The binder studied here, a nanobody, covers a mostly helical face of the anti-sigma B factor antagonist from Sanguibacter, where charged side chains lie beside nonpolar ones. All structures and outcomes below come from a structural model, so they are plausible predictions that no experiment has checked.

Target sequence: MGNAEVGAFALDDKNESRWILTGEIDISVHEKFREVWSVDRRSATPVDVDMSDVTFIDSSGLRILYDARRATPEDEVPTLTNVPERVRWIIDVTGLTEMFRLVPAAPES

Starting nanobody: QVQLQESGGGLVQAGGSLRLSCAASGNPSAFDLMGWYRQAPGKEREFVAAIYSDGDTIYADSVKGRFTISRDNAKNTVYLQMNSLKPEDTAVYYCASIVNGYWGQGTQVTVSS

A model of the two together, with the target as the first chain:
Amino acid sequence: MGNAEVGAFALDDKNESRWILTGEIDISVHEKFREVWSVDRRSATPVDVDMSDVTFIDSSGLRILYDARRATPEDEVPTLTNVPERVRWIIDVTGLTEMFRLVPAAPES
Amino acid sequence: QVQLQESGGGLVQAGGSLRLSCAASGNPSAFDLMGWYRQAPGKEREFVAAIYSDGDTIYADSVKGRFTISRDNAKNTVYLQMNSLKPEDTAVYYCASIVNGYWGQGTQVTVSS
């Protein structure tokens, strides 16, 4: 787990409702996420999860996405931005589509 | 290493109620985030509701106000109380250990008009 594909979680410095995931998203990344985002913490606006640099996500990593839904106001839907095609397939087959808005990258990204 | 057994499905008239149960056994770490999904014939599986070990809940918009998910941590059991049932709620309902990807075999719910 300590090589070039090491997964990471970070909050955007300018907008803590924007969550940034990179690399291989697994249980170790969820543990890092818990150090930054407490279980009781909620966002005042819908969480946006930037996944443009995600290379892999397993079932443990999917917990972060469920937590994005939990942190988002009840009547809102969190956004997954720049989801790689392979990761999008995992979201589709696990039935998570209704819980998120999937937003592609800007046209010139 | 994880077993999930649904029960409580059946045939009910529109407007009626059913209560589903999901008995879970095996590795306790798998029970942190539990939920219910459903699949109607010819349709994609869809999320219904989820509950964290601390009692926080998440609901699909289509069931908010009508369905209630709950859990009894001492019994490792998750419940889905379904009220005001509609024919479109007809589906096989699956209990899931969401994070670990374990699924039960499902229980049929049929709502007649």

Numbering is sequential along each chain rather than by an antibody scheme. Substitutions are always in the binder, and each variant is compared with its parent, the best design so far.

## I98L

Binder Ile98, in CDR3, rests against target Tyr66. The model suggests that I98L leaves affinity much lower than before. No reliable pose emerges. Leucine merely moves a branch, so shape probably matters in this parent.

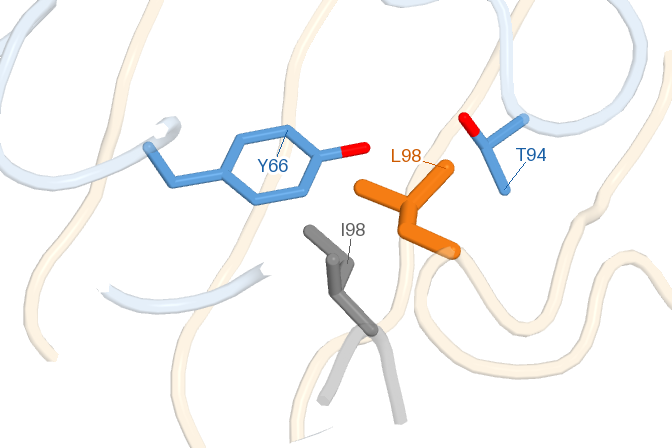
I98L near target Tyr66 and Thr94, with the old side chain gray, the new one orange and target residues blue. These views use one predicted model apiece and draw its polar contacts as dashes; only those that persist from model to model count as bonds in the text.

## L33F

Leu33, in CDR1, also lies against target Tyr66. Once L33F is made, the binder is expected to grip more loosely than the parent. Its placement becomes uncertain, perhaps because a rigid ring fits poorly here.

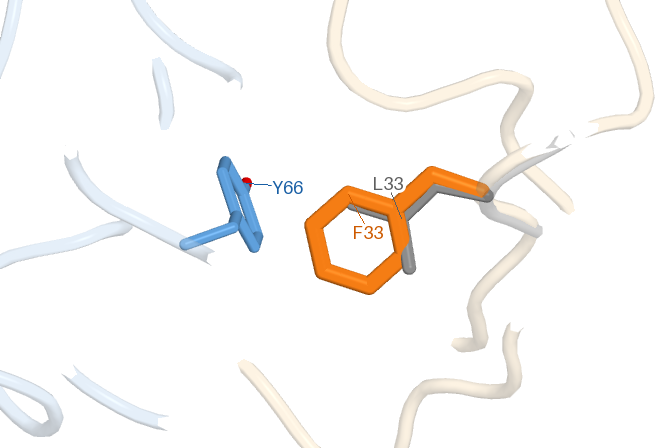
L33F, laid onto the parent's pose, with target Tyr66.

## L33Y

Tyrosine now replaces the same leucine beside target Tyr66. The predicted consequence for complex formation is a loss. Again the pose is unresolved, and adding a hydroxyl does not appear to rescue a ring.

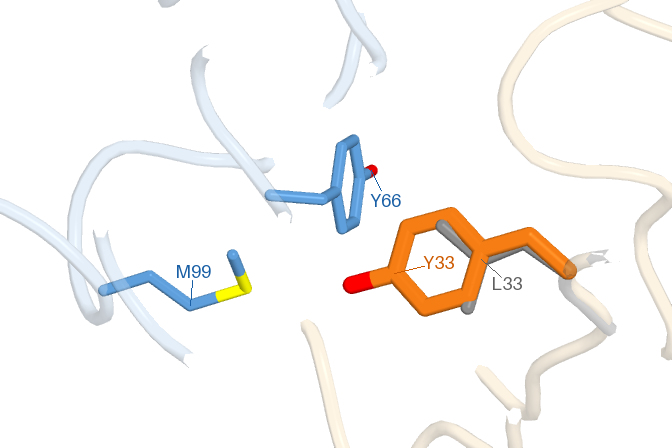
L33Y, laid onto the parent's pose, with target Tyr66 and Met99.

## Y52V

Tyr52, in CDR2, hydrogen-bonds to target Asp67 and the Tyr66 and Asp67 backbone, and leans on Arg70. Carrying Y52V, the binder is predicted to bind far worse. No dependable pose remains, plausibly because valine offers no polar group to this charged patch.

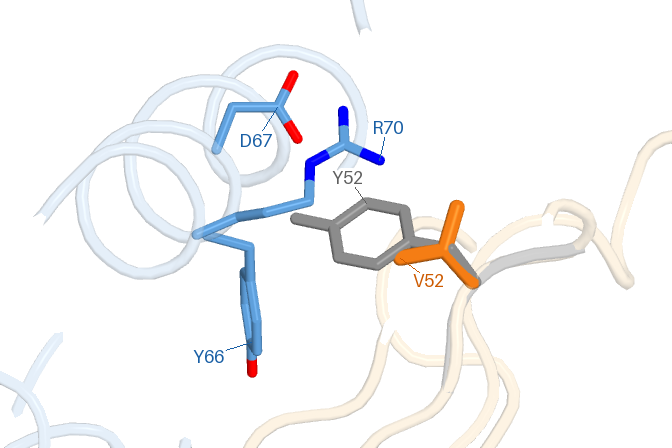
Y52V, laid onto the parent's pose, with target Tyr66, Asp67 and Arg70.

## D56Y

Asp56, in CDR2, forms a salt bridge with target Arg42 and touches Arg70. For predicted binding, D56Y is highly beneficial. Tyr56 gives up the salt bridge but stays against Arg70, where a broad ring likely covers the arginine better than a short carboxylate. This variant becomes the parent.

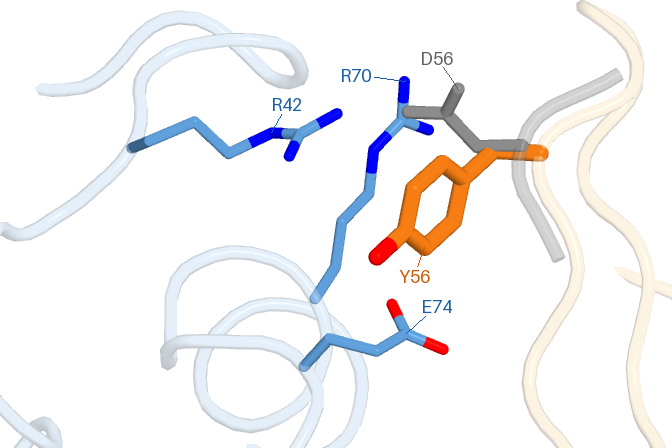
D56Y with target Arg42, Arg70 and Glu74.

## L33Q

In the new parent, Leu33 contacts target Arg63 as well as Tyr66. The model suggests that L33Q lowers affinity sharply, and it finds no convincing pose. Glutamine is near leucine in size but polar, so the position seems to favor aliphatic character.

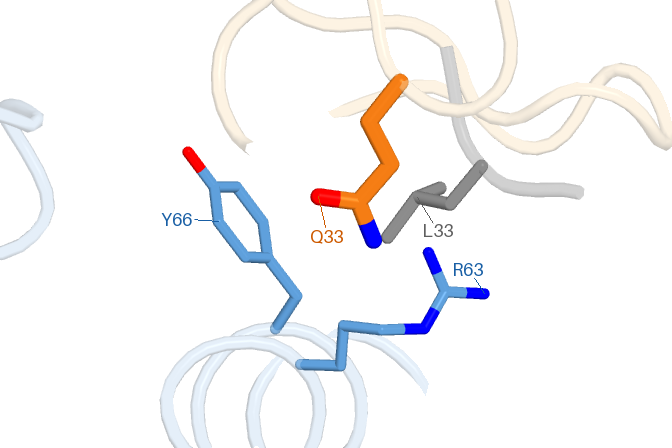
L33Q with target Arg63 and Tyr66.

## I98W

Ile98 still sits against target Tyr66. With I98W, the expected grip is far looser than the parent's. The binder cannot be placed with confidence, and the indole may simply be too bulky.

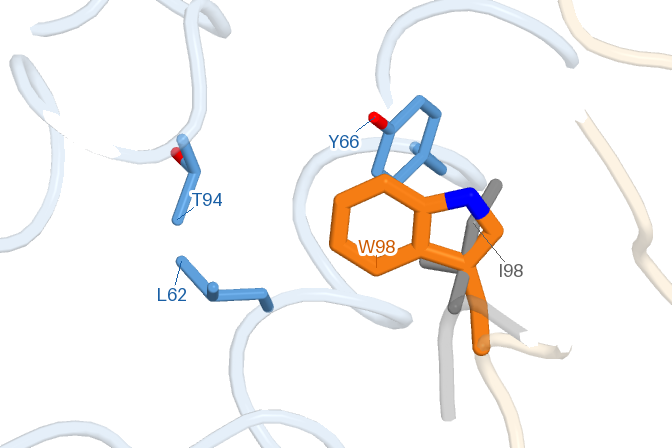
I98W with target Leu62, Tyr66 and Thr94.

## D32M, Y52D and I98L

Asp32, in CDR1, pairs with target Arg63. Tyr52 touches target Val39, Arg63 and Arg70 and hydrogen-bonds to Asp67 and the Tyr66 backbone, while Ile98 meets Tyr66. Together, D32M, Y52D and I98L bring a predicted gain in binding, and all three are carried forward.

The pose shifts. Met32 lies along target Arg63, and Asp52 forms salt bridges with Arg63 and Arg70, although it sits near the like-charged Asp67. Leu98 only grazes target Ser59, Leu62 and Thr94. Binder Leu33 gains contact with target Leu62, and binder Tyr37 engages Thr94, including a hydrogen bond to its backbone. No single substitution can take the credit. I98L alone was unfavorable in the starting design, so its effect may depend on context.

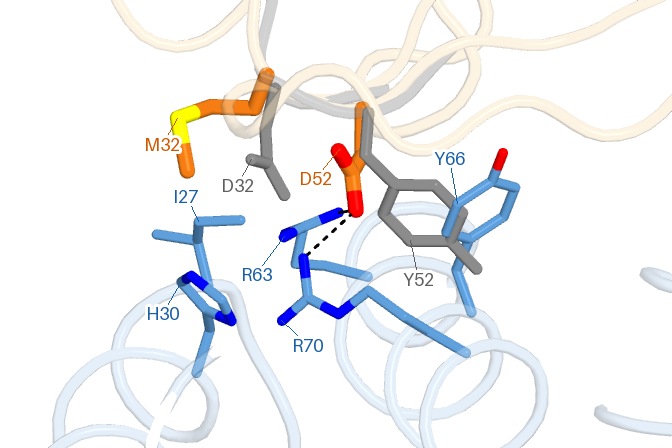
Y52D and D32M, with the old binder laid onto the new pose, beside target Ile27, His30, Arg63, Tyr66 and Arg70.

## Y56D

Tyr56 now lies against target Tyr66 and Arg70, with a backbone hydrogen bond to Tyr66. Carrying Y56D, the binder is modelled to bind much worse. Asp56 keeps the hydrogen bond and the Arg70 contact but no longer packs against Tyr66. The pose moves, separating binder Leu33 from target Leu62 and binder Tyr37 from Thr94. The ring seems to steady the wider interface.

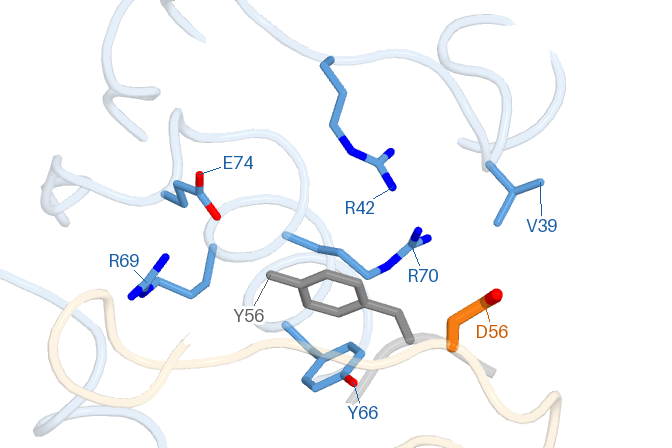
Y56D with target Arg42, Tyr66, Arg69 and Arg70.

## D52N, D54S and Y56S

In CDR2, Asp52 pairs with target Arg63 and Arg70, Asp54 pairs with Arg34 and Arg70, and Tyr56 covers Tyr66 and Arg70. For predicted binding, combining D52N, D54S and Y56S is very harmful. No credible pose is found. Two negative charges and a ring vanish together, so their effects cannot be separated here.

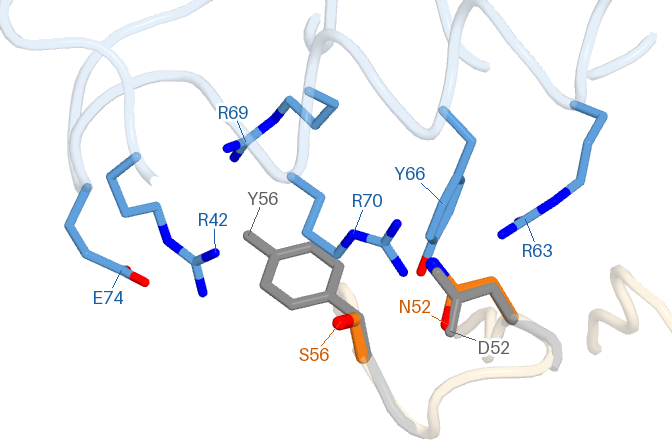
D52N and Y56S, laid onto the parent's pose, with target Arg63, Tyr66, Arg69 and Arg70.

## N100Y

Asn100, in CDR3, only brushes target Ser59. The model suggests that N100Y leaves affinity about where it was. Tyr100 makes equally little contact, so the position probably faces mostly away from the target. The parent keeps asparagine.

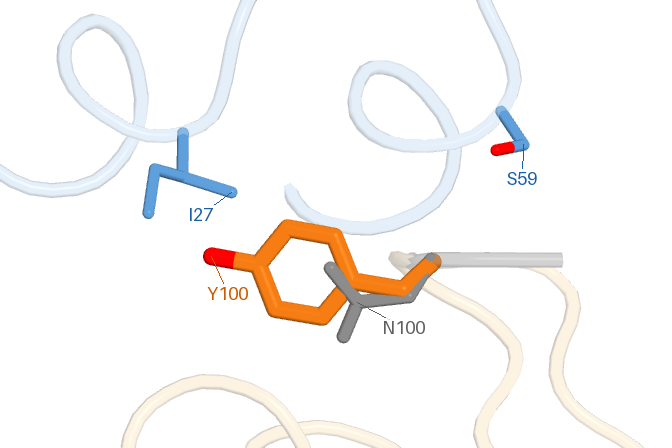
N100Y with target Ile27 and Ser59.

## V99A

Val99, in CDR3, nestles against target Ile27 and Ser60, while its backbone hydrogen-bonds to Ser59 and Ser60. Once V99A is made, the binder is expected to hold far more loosely. The pose becomes unreliable. Alanine has the same backbone groups, which suggests that valine's side chain helps seat them.

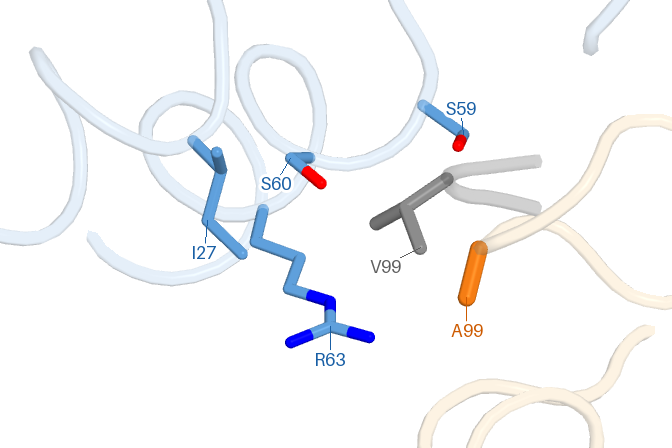
V99A with target Ile27, Ser59, Ser60 and Arg63.

## D54Q

Asp54 bridges target Arg34 and Arg70 and touches Val39. The computed consequence of D54Q for binding is a large loss, with no trustworthy pose. Glutamine is longer and neutral, so a compact negative charge likely matters between these arginines.

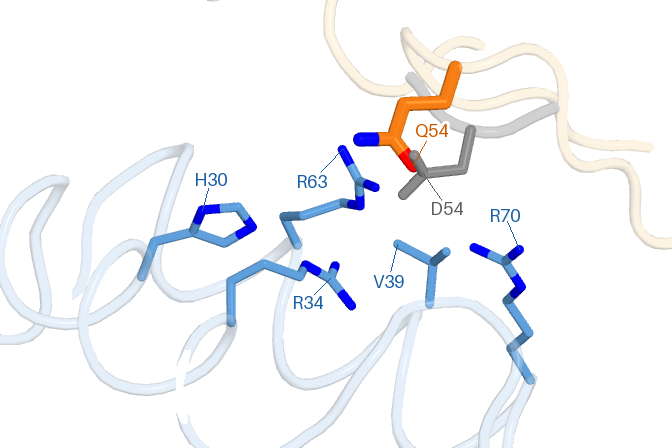
D54Q with target Arg34, Val39, Arg63 and Arg70.

## G101L

Gly101, in CDR3, makes only glancing contact with target Ser59. Carrying G101L, the binder is predicted to bind better than the parent. Leu101 reaches target Ser59, Trp89 and Val93, probably burying nonpolar surface that glycine left uncovered. Elsewhere, binder Ser53 gains a hydrogen bond to target Arg63, while binder Arg45 loses one to the Val93 backbone. This variant becomes the parent.

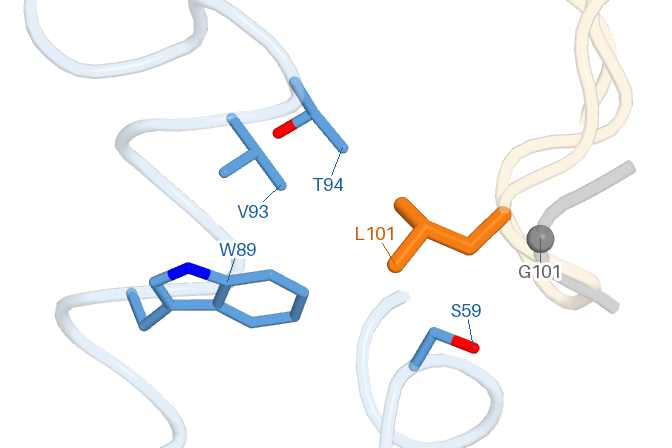
G101L with target Ser59, Trp89, Val93 and Thr94.

## I58L

Ile58, in CDR2, rests on target Tyr66 and Met99. For predicted binding, I58L is essentially inconsequential. Leu58 keeps both contacts, and adds one with target Arg69 and a backbone hydrogen bond to Tyr66. Extra contacts evidently need not bring a gain. Isoleucine stays.

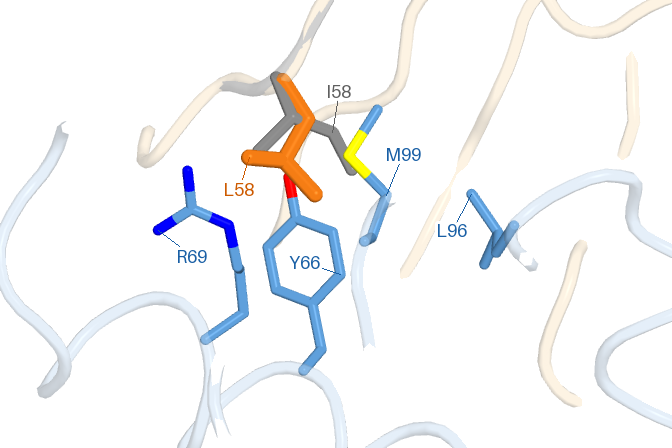
I58L with target Tyr66, Arg69, Leu96 and Met99.

## D52G

Asp52 touches target Tyr66 and pairs with Arg63 and Arg70, close to Asp67. The model suggests that D52G leaves affinity lower than before. Gly52 makes only a backbone hydrogen bond to Tyr66. Binder Met32 gains contacts, but binder Ala50 loses its packing against target Tyr66, and binder Asp54 its salt bridge to Arg34. The lost attraction probably outweighs any relief from repulsion by Asp67.

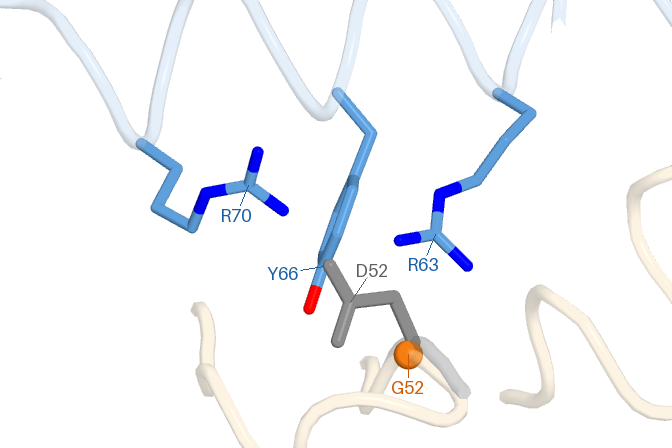
D52G with target Arg63, Tyr66 and Arg70.

## Y56R

Tyr56 lies against target Tyr66 and Arg70. With Y56R, the expected grip is much weaker than the parent's, and no clear pose forms. Arginine removes the ring and brings positive charge toward target Arg70, both likely drawbacks.

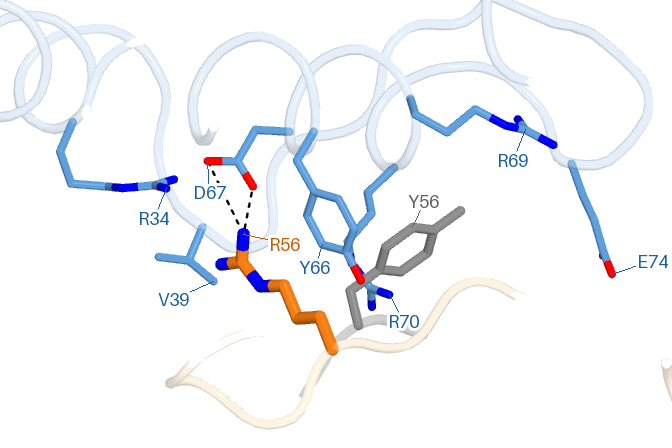
Y56R with target Arg34, Tyr66, Asp67, Arg69 and Arg70.

## What the target asks of a binder

The best design carries D32M, Y52D, D56Y, I98L and G101L. It has a confidently modelled interface and is predicted to bind far better than the starting nanobody.

Final sequence: QVQLQESGGGLVQAGGSLRLSCAASGNPSAFMLMGWYRQAPGKEREFVAAIDSDGYTIYADSVKGRFTISRDNAKNTVYLQMNSLKPEDTAVYYCASLVNLYWGQGTQVTVSS

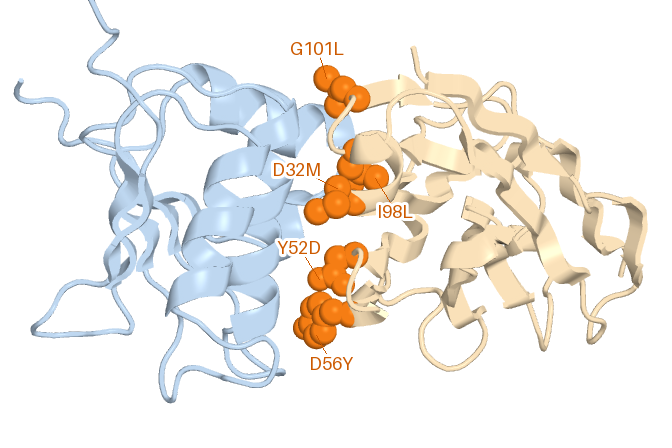
The whole final complex, with the target pale blue, the binder pale orange and side chains that differ from the start as orange spheres.

The predictions favor short acidic side chains at binder positions 52 and 54, facing target Arg34, Arg63 and Arg70, with tyrosine at 56 covering Tyr66 and Arg70. Around these they favor fitted aliphatic groups: Leu33 against target Leu62 and Tyr66, Val99 against Ser60, and Leu101 against Trp89 and Val93. Binder Met32 and Leu98 are supported only in combination with Asp52. The untested framework residues Tyr37, Phe47 and Trp103 cover the target's stretch from Thr94 to Met99.

Binder position 100 tolerates asparagine or tyrosine, and 58 isoleucine or leucine. The predictions argue against rings or glutamine at 33, tryptophan at 98, alanine at 99, valine or glycine at 52, loss of the acid at 54, and either charge in place of the ring at 56.